Side-chain chemistry of a minibinder for a bacterial sigma 54 modulation protein

The starting design was a 68-residue helical minibinder, modelled against two helices of its target, the bacterial sigma 54 modulation protein / S30EA ribosomal protein. All structures and binding outcomes described here were computed rather than measured.

Target sequence: MQIQVSTDNHIKGSDEFFQKVSAEVERGLSRFAEQITRVEVHLSDVNGPKGGGDDKRCLLEARLAGRQPIAVTHEAATVDEAIVEACEKMERSIESLLGRLDPKGQTSFGGDQVI

Starting binder sequence: GPEEAEDNARYEGLSMYFLMKKMIREGSLSVRAGRRYKRRIKELLREFPHIDILRRALRLVNRFLRNQ

Here is the predicted structure of the unmutated complex.
């Protein structure tokens, strides 16, 4: 999959930083590496210099072969937290999409219970 | 500097977390490797106890080892 990383004016990015983020997003979405053609990663600091609680934002947009893109967002106290949560949201969204199209895994969810 | 060391710990934590998730899903994480990850995570948490991704990684490896 191709990964593009961008930041807003409040997050200073170096080539090393962009490479680290790209590597971690690729690793975080590797379960679906054959379905994902491209991921756009947008990192921002919602509060900028003022700071705050959950002021780092990660937006992921994944392009899936032959399907509409999926976008997720998460805000957290740090960039690494925003990335991990956004990747896990993306996993769940892709799981839901693919489970709808191929439901053979439904009986393994939660064991043998209906609820 | 100290800020660089903290950032390195954050990204090492993120890397360990995603690697363990992958290996657990694939059934390729051994108990020995899990204990090695746990030791490294706890080592980093002694220096940076506030880093959430390290705590998240610790919870993941602890859950894995309990299920063995």

Helix 1 of the binder supplied most of the interface. At its centre, L14 and F18 spanned the two target helices, each touching E24 on one and V84 on the other. On either side, binder R10 formed a salt bridge with target D80, and binder K21 paired with target E88 and E91. Helix 3 of the binder lay along the target surface from E81 to E88.

Each variant below carried one substitution and was ranked against the parent sequence, meaning the best design up to that point. Substitutions always refer to the binder.

1. I'd call K22R, in helix 1, a heavy loss for predicted binding. The lysine had only grazed S30 in a target loop, yet with arginine the binder could not be placed reliably on the target. Arginine keeps the positive charge and has a bulkier tip, but so faint a contact did not explain so large an effect.

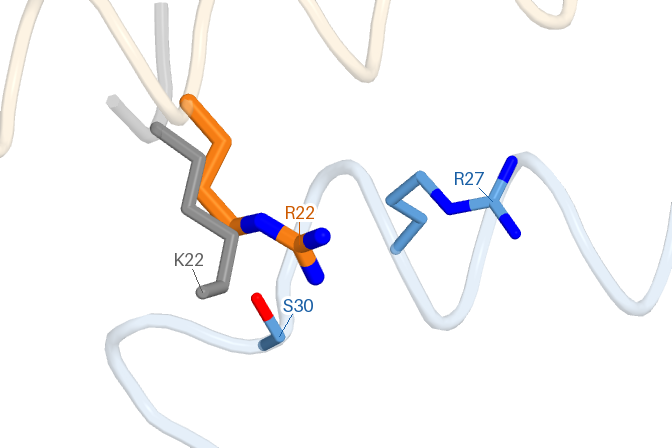
K22R beside target R27 and S30, with the old side chain in gray, the new one in orange and target residues in blue. Dashes in these pictures mark polar contacts in a single prediction; the description keeps to bonds found in a majority of the models.

2. S15N, also in helix 1, rendered the modelled binder far less sticky toward the target. The serine had made a hydrogen bond to target R27, whereas the asparagine variant gave no dependable complex. The larger amide may have been hard to accommodate in this sequence, although there were no trustworthy new contacts to check that against.

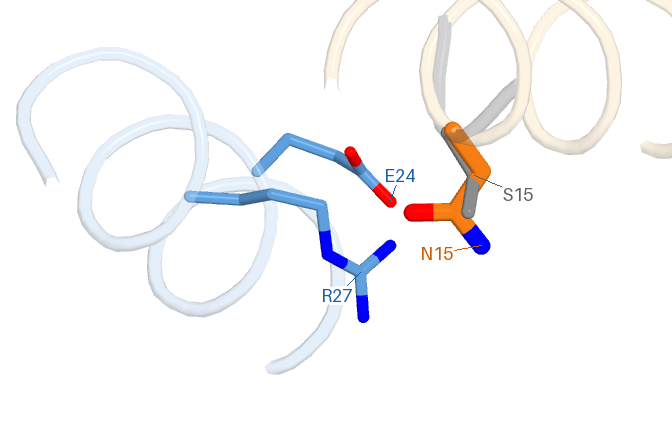
S15N laid onto the pose of the parent sequence, with target E24 and R27.

3. L19D was expected to improve binding. The leucine, on helix 1, had rested against target R27 without answering its positive charge, and aspartate turned that contact into a salt bridge. Nearby, binder S15 gained a backbone hydrogen bond to target E24 and packing against R27. Charge pairing probably suited this spot better than a hydrocarbon side chain did. L19D was carried forward into the parent sequence.

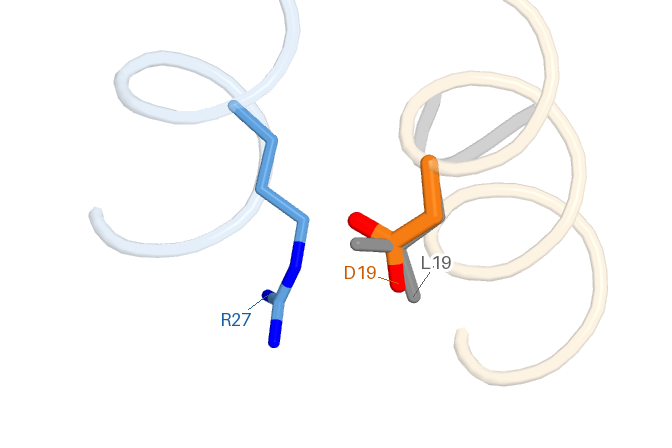
L19D next to target R27.

4. R10H greatly weakened predicted affinity for the target. The arginine, on helix 1, had lain against target T78 and D80 and formed a salt bridge with the latter. With histidine, no convincing bound arrangement emerged. Histidine is shorter and mostly uncharged at neutral pH, so it probably supplied neither the reach nor the charge of arginine.

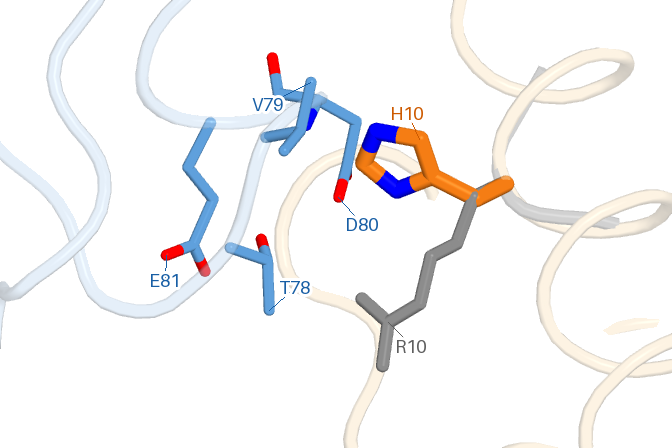
R10H superimposed on the earlier pose, with target T78, V79, D80 and E81.

5. For the R56I variant, the computed strength of binding shrank sharply. From helix 3, the arginine had touched target V84 and formed salt bridges with E85 and E88. Isoleucine left the binder's position uncertain. A short, branched hydrocarbon cannot pair with glutamates, which was the likely cost on this acidic stretch of the target.

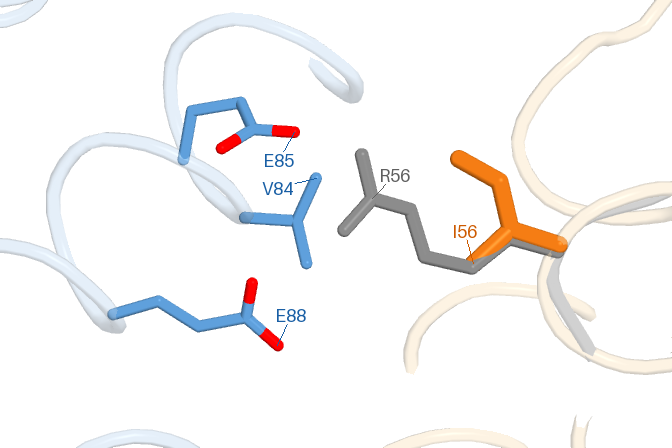
R56I laid onto the earlier pose, with target V84, E85 and E88.

6. I'd count R10Q as a major setback for predicted binding. The parent sequence had used this arginine to engage target T78 and D80, and the variant yielded no credible complex. Glutamine is fairly long and can donate hydrogen bonds, but it is neutral. The result suggested that polarity alone could not replace the salt bridge to D80.

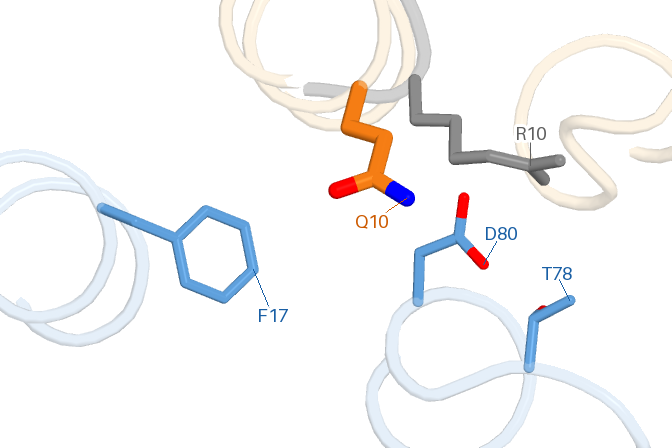
R10Q shown with target F17, T78 and D80.

7. R55P made the binder far less sticky in the prediction. This arginine had no lasting contact with the target, yet the proline variant could not be positioned with any certainty. Proline lacks the backbone amide hydrogen that a helix uses for hydrogen bonding. It plausibly distorted helix 3 and displaced binder I53 and R56, which did touch the target.

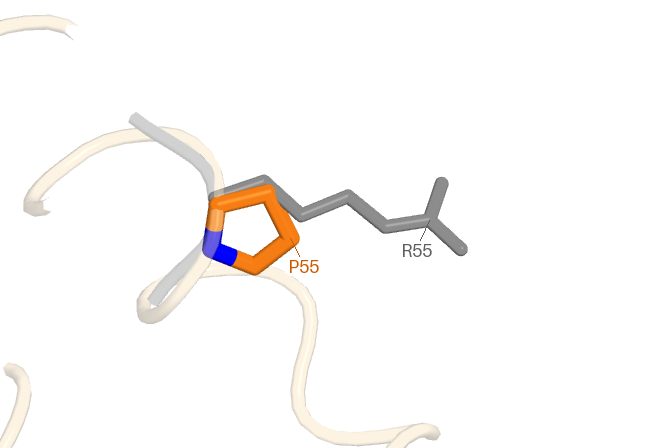
R55P, with no target residue near enough to be drawn.

8. Y11F was expected to improve binding greatly. The tyrosine, on helix 1, had leaned only on target K20, whereas phenylalanine settled among target F17, K20, V21 and E24. Binder S15 meanwhile stopped packing against target R27. The two rings differ by just a hydroxyl, which is costly to bury without a partner, so removing it probably let the ring sit more fully in this largely nonpolar patch. Y11F joined L19D in the parent sequence.

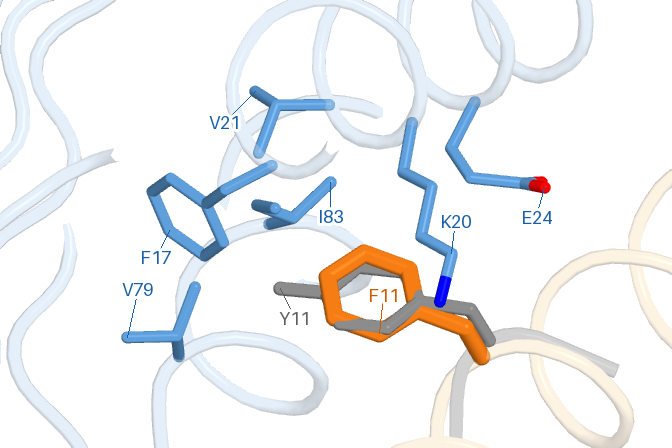
Y11F among target F17, K20, V21, E24, V79 and I83.

9. S15N, now made in the updated parent sequence, weakened predicted affinity. The serine's backbone hydrogen bond to target E24 gave way to an asparagine hydrogen bond with E24 and contact with target R27. These reasonable-looking contacts did not explain the loss. The penalty was smaller than in variant 2, perhaps because D19 and F11 now helped hold the binder in place.

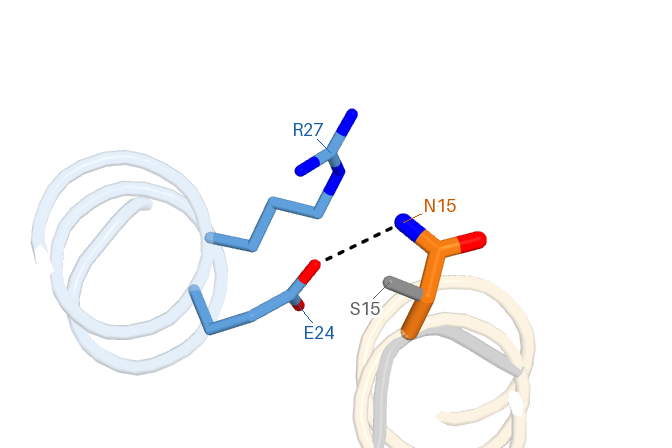
S15N with target E24 and R27.

10. For the D52K variant, the modelled strength of binding grew. Aspartate and lysine at this helix 3 position both lay against target E81, and the lysine showed no salt bridge here. The likely benefit was broadly electrostatic, since a negative charge beside an acidic surface had become a positive one. D52K was kept, along with L19D and Y11F.

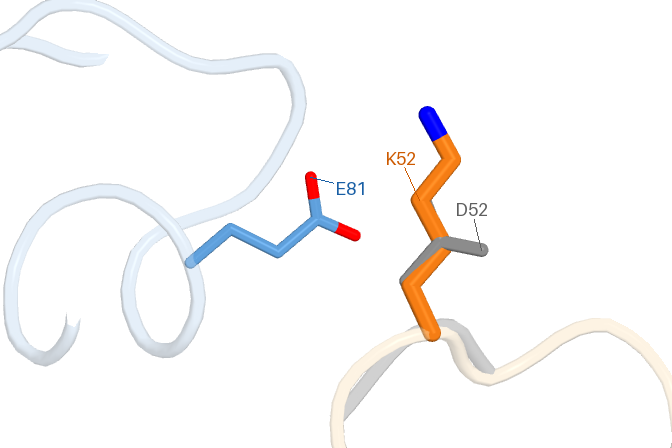
D52K beside target E81.

11. I'd call R10N a large loss for predicted binding. Asparagine still touched target D80, but the arginine's salt bridge to it and contact with target T78 were both gone. This agreed with the histidine and glutamine variants: a neutral polar group near D80 appeared to be a poor substitute for a long, charged side chain.

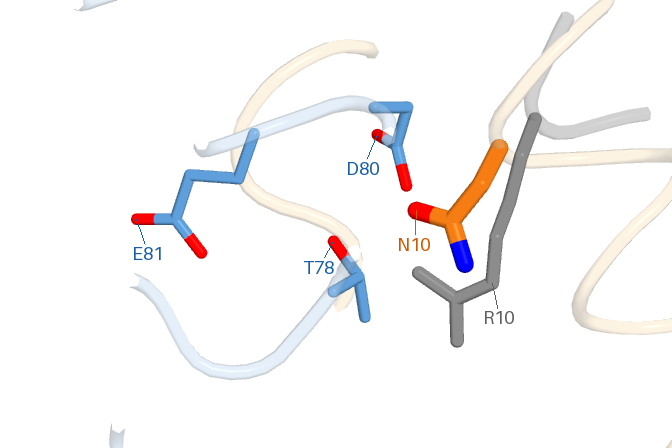
R10N with target T78, D80 and E81.

12. S15Y left the modelled binder about as sticky as before. The serine had been hydrogen-bonded to target E24 through both backbone and side chain, while tyrosine rested on target R27 instead. Binder F11 also lost contact with E24, and binder D19 lost its salt bridge to R27. The ring's new packing may have offset those losses. The parent sequence kept its serine.

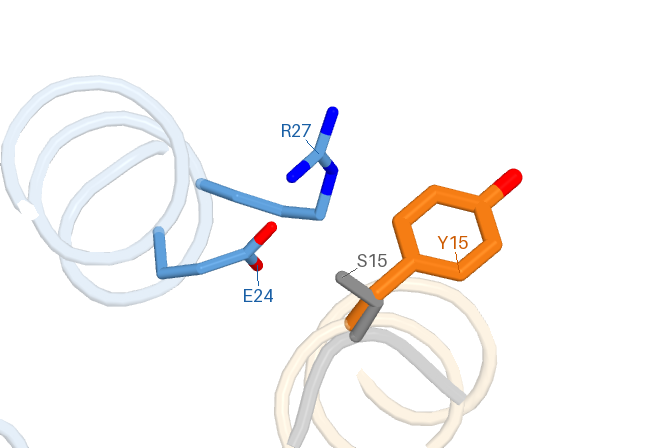
S15Y alongside target E24 and R27.

13. F11N was expected to weaken binding severely. Phenylalanine had covered the patch formed by target F17, K20, V21 and E24, and with asparagine no reliable binding mode was found. A small polar amide presumably could not replace the ring's broad nonpolar surface, which suits both hydrophobic residues and the hydrocarbon stems of lysine and glutamate.

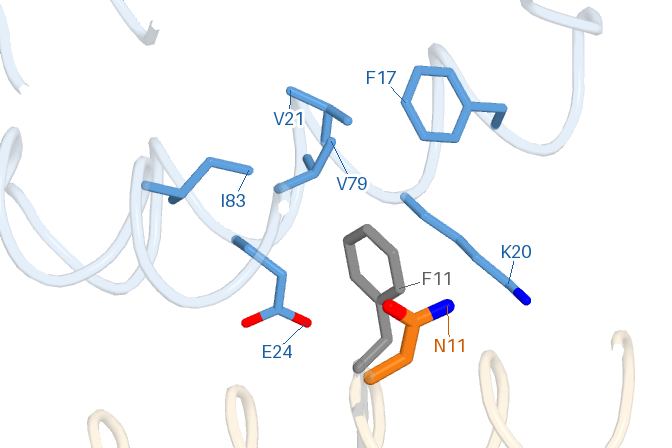
F11N laid onto the earlier pose, with target F17, K20, V21, E24, V79 and I83.

14. R10V lowered computed affinity for the target. Valine stayed in touch with target D80 but gave up the salt bridge and the contact with target T78, and binder L14 came away from target I83 and V84. On helix 3, K52 gained a salt bridge to target E81 and I53 reached target D80. Those gains may explain why the loss was milder than for the other replacements of R10.

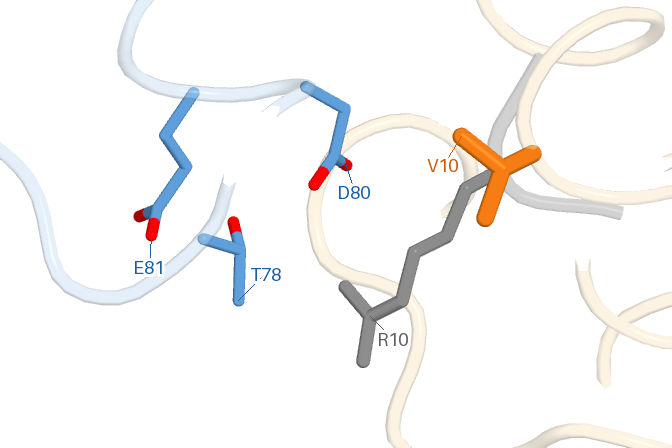
R10V near target T78, D80 and E81.

15. For the K21R variant, the predicted strength of binding persisted at about the same level. Arginine preserved this helix 1 position's salt bridges to target E88 and E91 and added a hydrogen bond to the backbone of target G28, while binder Y17 lost its packing against E88. Positive charge seemed to matter more than which residue supplied it. Lysine stayed in the parent sequence.

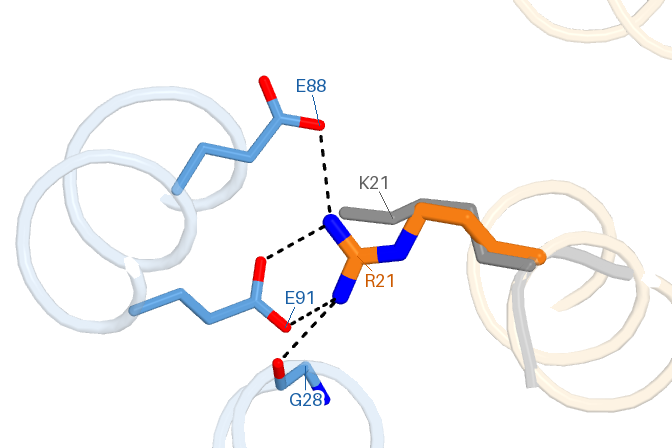
K21R with target G28, E88 and E91.

16. I'd judge F11H a severe loss for predicted binding. Where phenylalanine had nestled against target F17, K20, V21 and E24, histidine gave no well-defined complex. Its ring is aromatic but smaller and more polar. Together with the tyrosine and asparagine results, this suggested that the patch favored a nonpolar ring and that aromatic character alone was not enough.

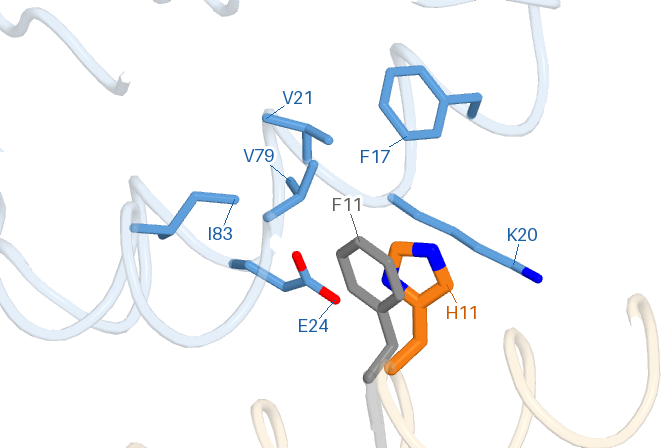
F11H superimposed on the earlier pose, with target F17, K20, V21, E24, V79 and I83.

The best design of the series combined Y11F, L19D and D52K. It was predicted to bind far better than the starting design, and its interface was modelled with confidence.

Final binder sequence: GPEEAEDNARFEGLSMYFDMKKMIREGSLSVRAGRRYKRRIKELLREFPHIKILRRALRLVNRFLRNQ

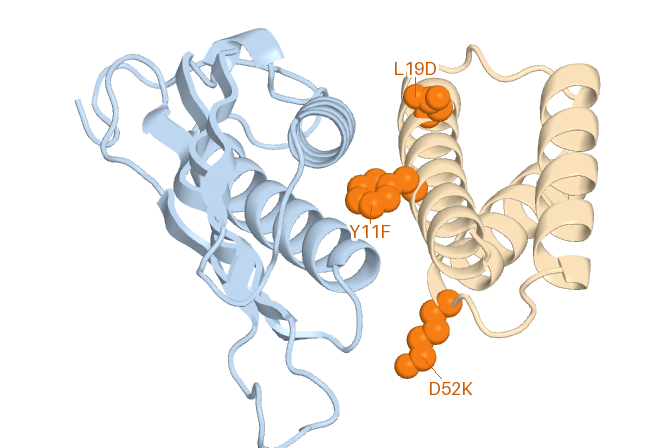
The whole final complex, with the target in pale blue, the binder in pale orange and the side chains that differ from the start as orange spheres.

The predictions favored a binder with a nonpolar centre. Phenylalanine at binder position 11 suited the patch around target F17 and V21 much better than tyrosine, histidine or asparagine did. Binder L14, Y17, F18 and I53 gathered around target V84, although they were never varied and their importance could only be inferred from contacts.

Around that centre, the predictions favored charges opposite to the target's. Its acidic surface was best met by arginine at binder position 10 facing D80, lysine at 52 beside E81, arginine at 56 facing E85 and E88, and either lysine or arginine at 21 facing E88 and E91. Target R27 was better served by aspartate than by leucine at binder position 19, while serine and tyrosine did about equally well at 15.

The changes to avoid, by these predictions, were removing the charge of binder R10 or R56, placing a polar side chain at 11 or asparagine at 15, and leaving an acid beside target E81. Proline at binder position 55 and arginine at 22 were also strongly disfavored, so having little contact with the target did not make a position safe to change.